Biochemist: The target is a CHY-type domain-containing protein: MKNIHDTPVFGSLVDDKTRCSHYHGPSDIIAILFPCCQRFYPCYKCHEEHSDHPLLKWKKQAFDSKAILCGECGSTLTIHEYVSHSACPTCHASFNPGCKLHYPVYFEWPIETVEE

The starting minibinder is: SNKEMARMINKAIREIKKELPKEKKVRRQIVKLVKNLSYTGKFLIRKVREKIKGLSKKKKKRVIKAVKNFMKEKDKYK

Backbone model:
């Protein structure tokens, strides 16, 4: 656990800006609050390694929750704000655009039809 | 919609169907687990092992390999 801008963040952190051993590029600057344990982790792999339970996704009706921490400036964002922006609305640091791949891991999110 | 994630899931489903052509109930249970992205890593493997425990050793190994390939591919992307 490390306090990042006075917010406790759990996981395998490698800096003070929410970068972790799994993802630590210049734009890997967010942590996600997990509704199953109410803890911030940099990624789902950090949650898996540091918990005894599978993650629980945010339901769409809860997307107004302040569940995203910007590691650059310490502001929190709602899920709506996070998925609607390519950069932090407060400090303008760029988010990693590759993270869109994992929206369906963290949030209730549409995926192309998968049959069977 | 996330086309890349859907492609990875569809590839995993195709591999699971190849290994379980006749075991429809078990196959559907494994497919449901793969589609449920809340189970990752050790949790996914644990759930899969529960569903396949009645299968032959050879089929168990092949199903586990298909699921591990899916996890490896998913973890390559941020």

Structural biologist: Every structure and every effect on binding here comes from computation, not from measurement.

Biochemist: What does F43->W do in the binder's third helix?

Structural biologist: It is predicted to bind better and becomes the current lead. F43 lies against target E48, D52, H53 and P54, and tryptophan keeps all but E48. Its broader ring may cover this patch more fully.

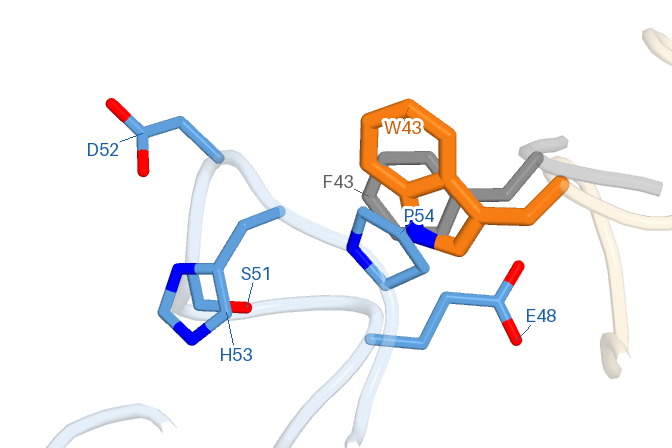
F43->W beside target E48, D52, H53 and P54, with the old side chain gray, the new one orange and target residues blue. Here and below, any dashes link polar atoms that lie close in one sampled model; the text counts only contacts that most of the models share.

Biochemist: And W43->F together with M71->L?

Structural biologist: The pair is predicted to destabilize the complex. Phenylalanine regains target E48, but binder L37 loses its backbone hydrogen bond to target K57. Neither side chain at 71 has a steady target contact. This fits a preference for tryptophan at 43, though L71 could contribute.

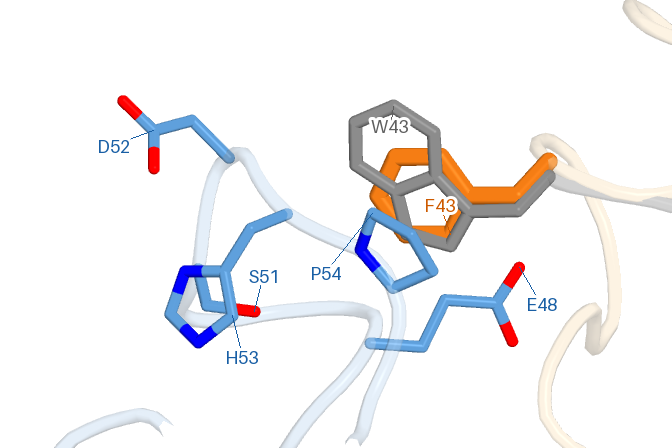
W43->F beside target E48, D52, H53 and P54.

Biochemist: What about A6->L and N10->F in the first helix?

Structural biologist: Predicted binding is far worse, with no reliable placement of the binder. In the current lead, A6 touches target E112 and N10 hydrogen-bonds to the backbone of target E115. Greasy side chains may suit this acidic tail poorly.

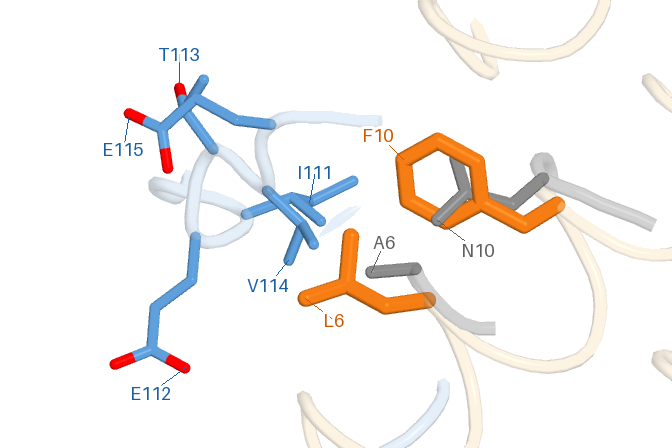
A6->L and N10->F along target I111 to E115.

Biochemist: How does N10->S fare with K42->Y?

Structural biologist: Again the variant is predicted to bind far worse, and its position is uncertain. Serine may be too short for N10's hydrogen bond, while tyrosine removes a positive charge beside target E48. Either could be responsible.

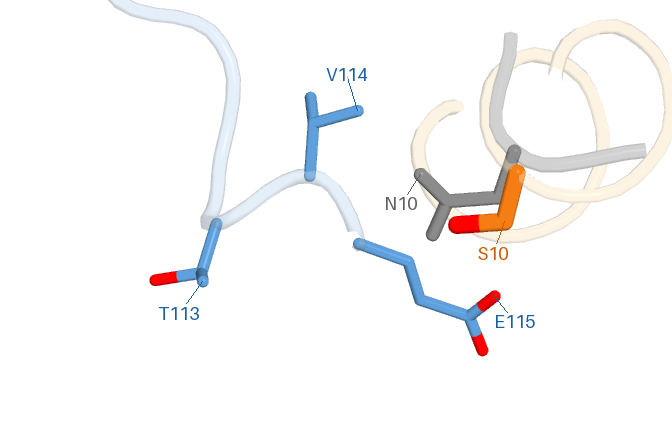
N10->S near target T113, V114 and E115, with the variant laid onto the earlier pose.

Biochemist: At the binder's far end, what do K74->R and K78->I do?

Structural biologist: They are predicted to destabilize the complex. K74 hydrogen-bonds to target Y44, and K78 reaches target Y23, D28 and the backbones of I30 and P42. The new pose is too uncertain to show what takes their place.

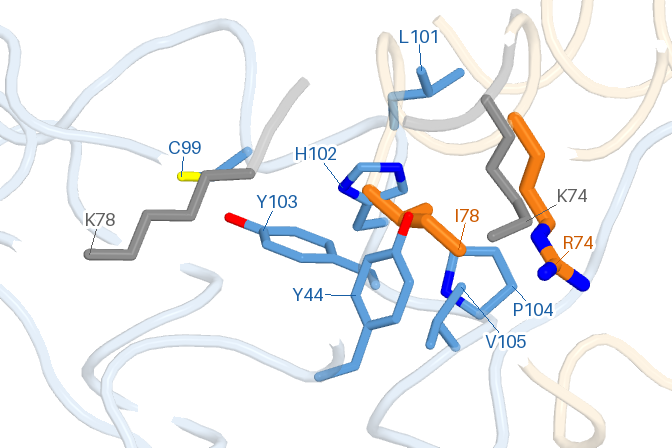
K78->I and K74->R near target Y44, C99 and H102.

Biochemist: What happens with E4->K and K78->V?

Structural biologist: This design is predicted to bind better, making it the current lead. Position 4 touches target L101 either way. Valine gives up K78's network and only grazes target N96 and G98, while binder N2 gains a hydrogen bond to target K100's backbone. K78's contacts appear dispensable, but neither replacement can take sole credit.

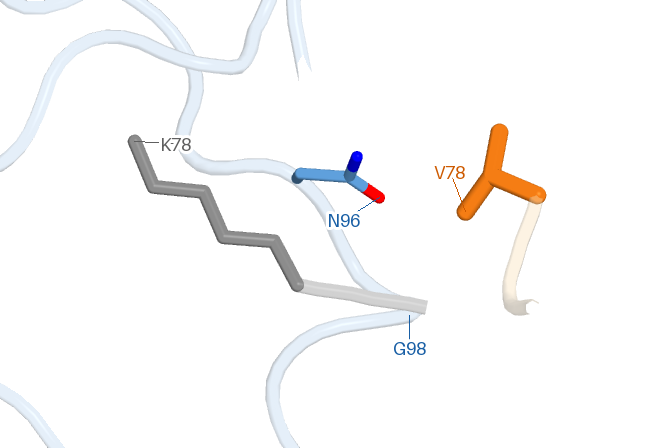
K78->V near target N96 and G98, with the old binder laid onto the new pose.

Biochemist: And N69->E with K74->M in the fourth helix?

Structural biologist: They are predicted to stabilize the complex, and both enter the current lead. Position 69 has no steady target contact before or after. Methionine trades lysine's hydrogen bond to target Y44 for nonpolar contact and keeps the backbone bond to target H102. An uncharged, flexible chain plausibly suits that aromatic neighbor.

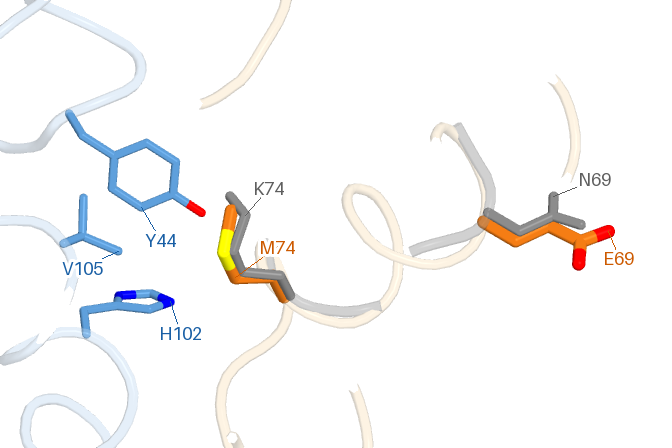
K74->M and N69->E, with target Y44, H102 and V105.

Biochemist: What comes of K4->E and S38->G?

Structural biologist: The complex is predicted to be far less stable. Position 4 still touches target L101, and neither serine nor glycine engages the target steadily. Binder N10's hydrogen bond moves from target T113 to V114, but the contacts hardly explain so large a drop.

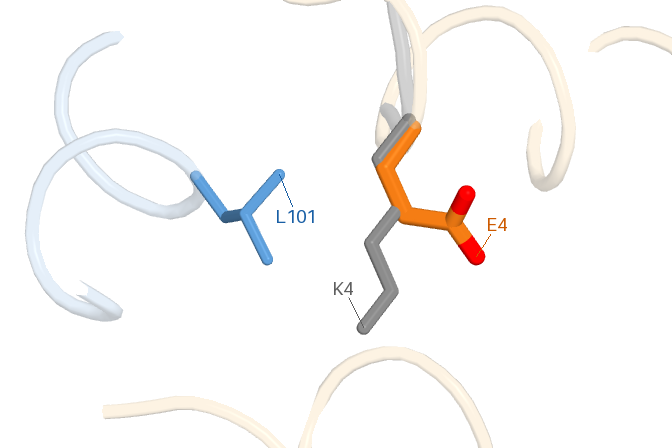
K4->E beside target L101.

Biochemist: Suppose S38->G comes with K65->E instead?

Structural biologist: That is predicted to bind worse. G38 merely brushes target L55 and K57, and position 65 stays out of contact. Glycine features in both setbacks and may loosen this binder loop, although it is never tested alone.

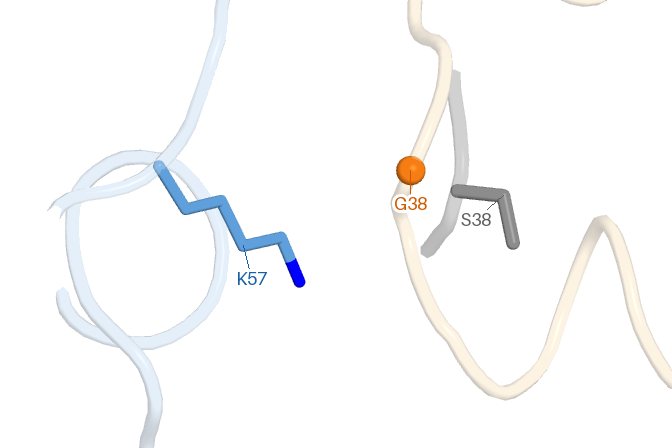
S38->G near target K57.

Biochemist: How about A6->R and R14->M?

Structural biologist: Predicted binding is worse. Where alanine barely reaches the tail, R6 forms a salt bridge with target E112. However, M14 loses the salt bridge to target E115, and binder N10 lets go of that residue too. The new charge pair may not repay those losses.

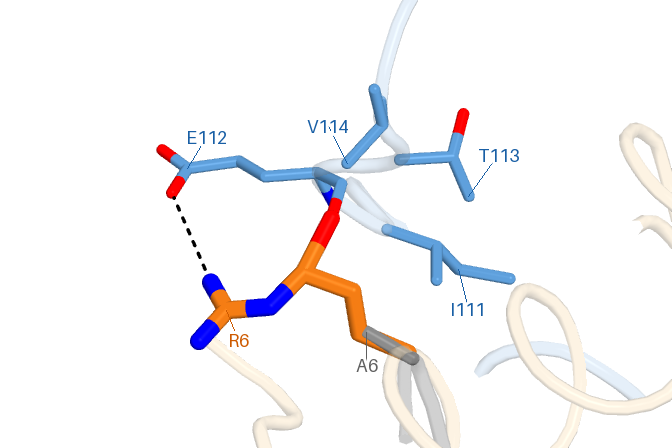
A6->R beside target I111 to V114.

Biochemist: What do A6->E, Y39->H and K42->G do together?

Structural biologist: They are predicted to destabilize the complex greatly, leaving no dependable pose. E6 brings negative charge toward target E112, histidine replaces the tyrosine resting on target P54, and glycine removes the side chain lying against target E48. Any of these could hurt.

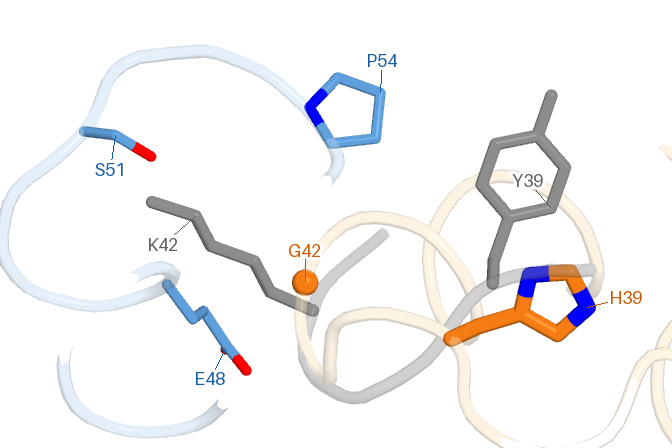
Y39->H and K42->G near target E48, S51 and P54, with the variant laid onto the earlier pose.

Biochemist: And S1->G with L37->A?

Structural biologist: This variant is predicted to bind far worse. Glycine loses serine's contact with target E112. L37 nestles against target P104 and I111 and bonds through its backbone to target K57, whereas alanine only skims K57 and P104. Losing that hydrophobic anchor is a likely cause, though not an isolated one.

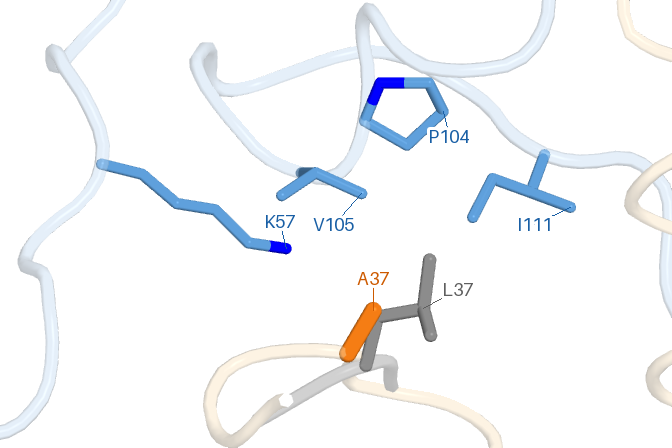
L37->A near target K57, P104, V105 and I111.

Biochemist: What is the effect of R27->F and K61->E?

Structural biologist: Predicted binding is essentially unchanged, and the current lead stays. Neither position holds a steady target contact before or after, which may be why such different chemistry is tolerated.

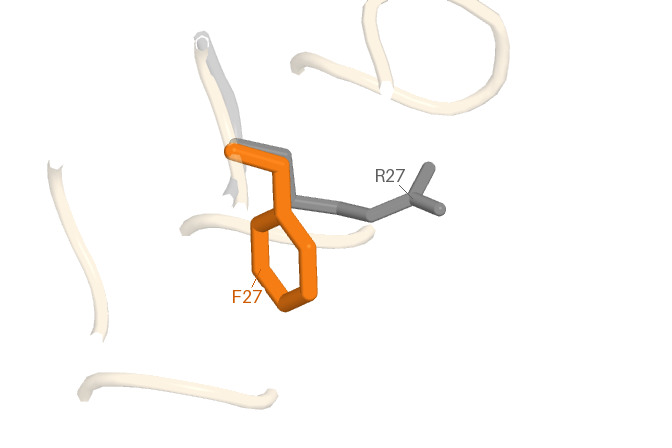
R27->F, with no target residue close enough to draw.

Biochemist: What about R14->Y and G41->K?

Structural biologist: The pair is predicted to destabilize the complex severely. Tyrosine loses the salt bridge to target E115, and lysine, like glycine, scarcely meets target E48. Binder K4 and M8 also leave target L101. Both trials that remove R14 fare worse, suggesting its charge helps, though each carries another replacement.

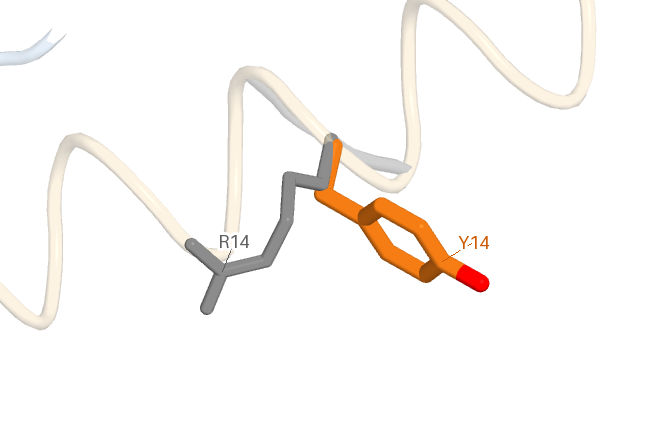
R14->Y, with the old binder laid onto the new pose and no target residue close enough to draw.

Biochemist: How do K4->E, M8->I and Y77->P fare?

Structural biologist: The result is predicted to bind better and takes over as the current lead. E4 retains target L101, while I8 barely reaches it. Proline gives up tyrosine's contacts with target N96, G98, C99 and H102, but binder M74 and V78 gain backbone hydrogen bonds to target Y44 and N96, respectively. Proline may help the chain's end settle, though its share is unknown. Evidently E4 is not always harmful.

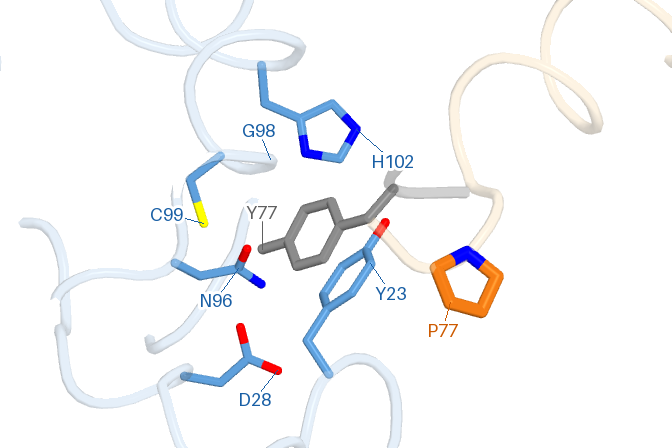
Y77->P near target Y23, N96, G98, C99 and H102.

Biochemist: And V31->R alone, in the second helix?

Structural biologist: It makes no real difference to predicted binding and is not kept. Valine has no steady target contact, while arginine forms a salt bridge with target E116 and a hydrogen bond to the backbone of E115. Exposed bonds to a probably mobile tail may be worth little.

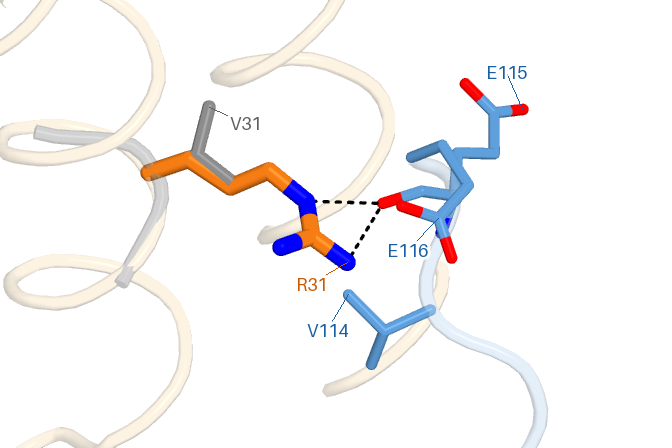
V31->R beside target V114, E115 and E116.

Biochemist: What happens with E4->L, M5->W and K35->H?

Structural biologist: Together they are predicted to bind far worse. L4 barely keeps target L101, and H35 meets target T113 where lysine grazed I111 and E115. M5 spans target L101 and I111; tryptophan hydrogen-bonds to L101's backbone and touches P104, but loses I111. The rigid ring may fit poorly, though the other replacements cloud that reading.

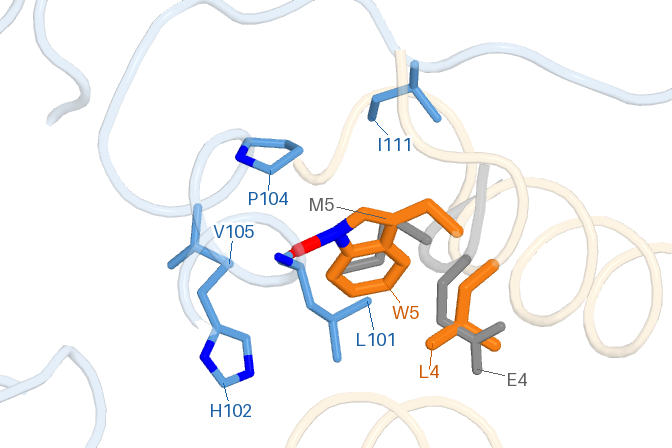
M5->W and E4->L near target L101, P104 and I111.

Biochemist: What about N2->S, I9->K and I13->K?

Structural biologist: These are predicted to destabilize the complex greatly, and the binder shifts. N2 hydrogen-bonds to the backbones of target K100, L101 and P110, I9 rests against target I111, and I13 brushes target V114. None of the new residues holds a steady contact. Shortening the asparagine and putting charge beside hydrophobic residues could both contribute.

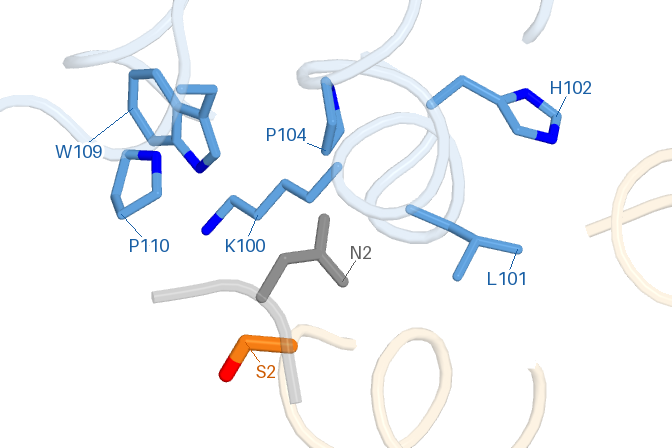
N2->S near target K100, L101, P104 and P110.

Biochemist: And M5->V by itself?

Structural biologist: It is predicted to bind worse. Valine keeps target L101 and I111 and adds P104, but binder L37 loses target I111 and binder M74 loses its nonpolar contact with target Y44. A short, branched side chain may fill this space less well than methionine, and suits a helix less.

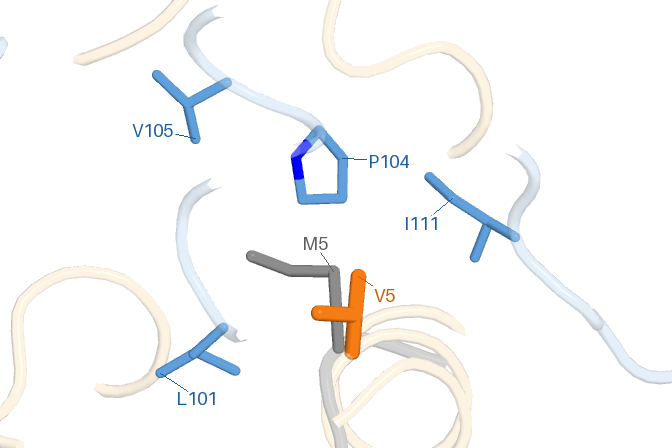
M5->V near target L101, P104, V105 and I111.

Biochemist: Which design is best overall?

Structural biologist: The one carrying M8->I, F43->W, N69->E, K74->M, Y77->P and K78->V, with position 4 back at glutamate. It is predicted to bind far better than the start, with a confidently modelled interface.

Its sequence is: SNKEMARIINKAIREIKKELPKEKKVRRQIVKLVKNLSYTGKWLIRKVREKIKGLSKKKKKRVIKAVKEFMKEMDKPV

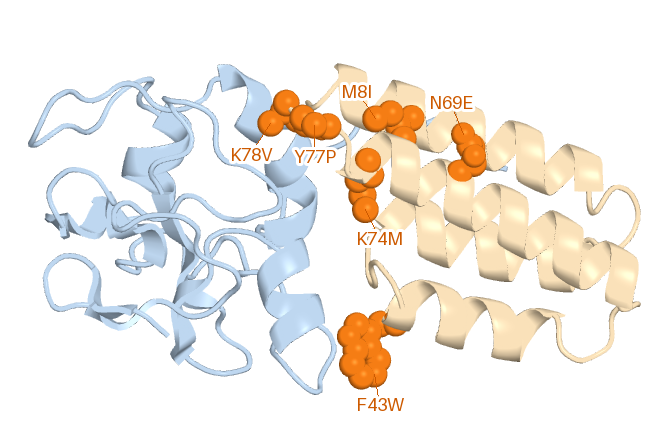
The whole final complex, with the target pale blue, the binder pale orange and side chains that differ from the start as orange spheres.

Biochemist: So what does this target want from a binder?

Structural biologist: The predictions favor hydrophobic cover of target L101, P104 and I111, supplied by binder M5, I9 and L37, with binder N2 hydrogen-bonding to the nearby target backbone. They favor tryptophan at binder 43 against target D52, H53 and P54, flanked by binder Y39 and K42. Target Y44 is well served by binder M74 and D75, the latter also pairing with target K45, and the binder's chain can end in compact proline and valine.

The clearest evidence, from lone replacements, supports W43 over phenylalanine and M5 over valine. Combined replacements argue more tentatively against shrinking binder N2 or L37, putting lysine at 9, introducing glycine at 38 or 42, or removing N10 and R14 near the acidic tail. Extra salt bridges to that tail bring no predicted gain in these trials.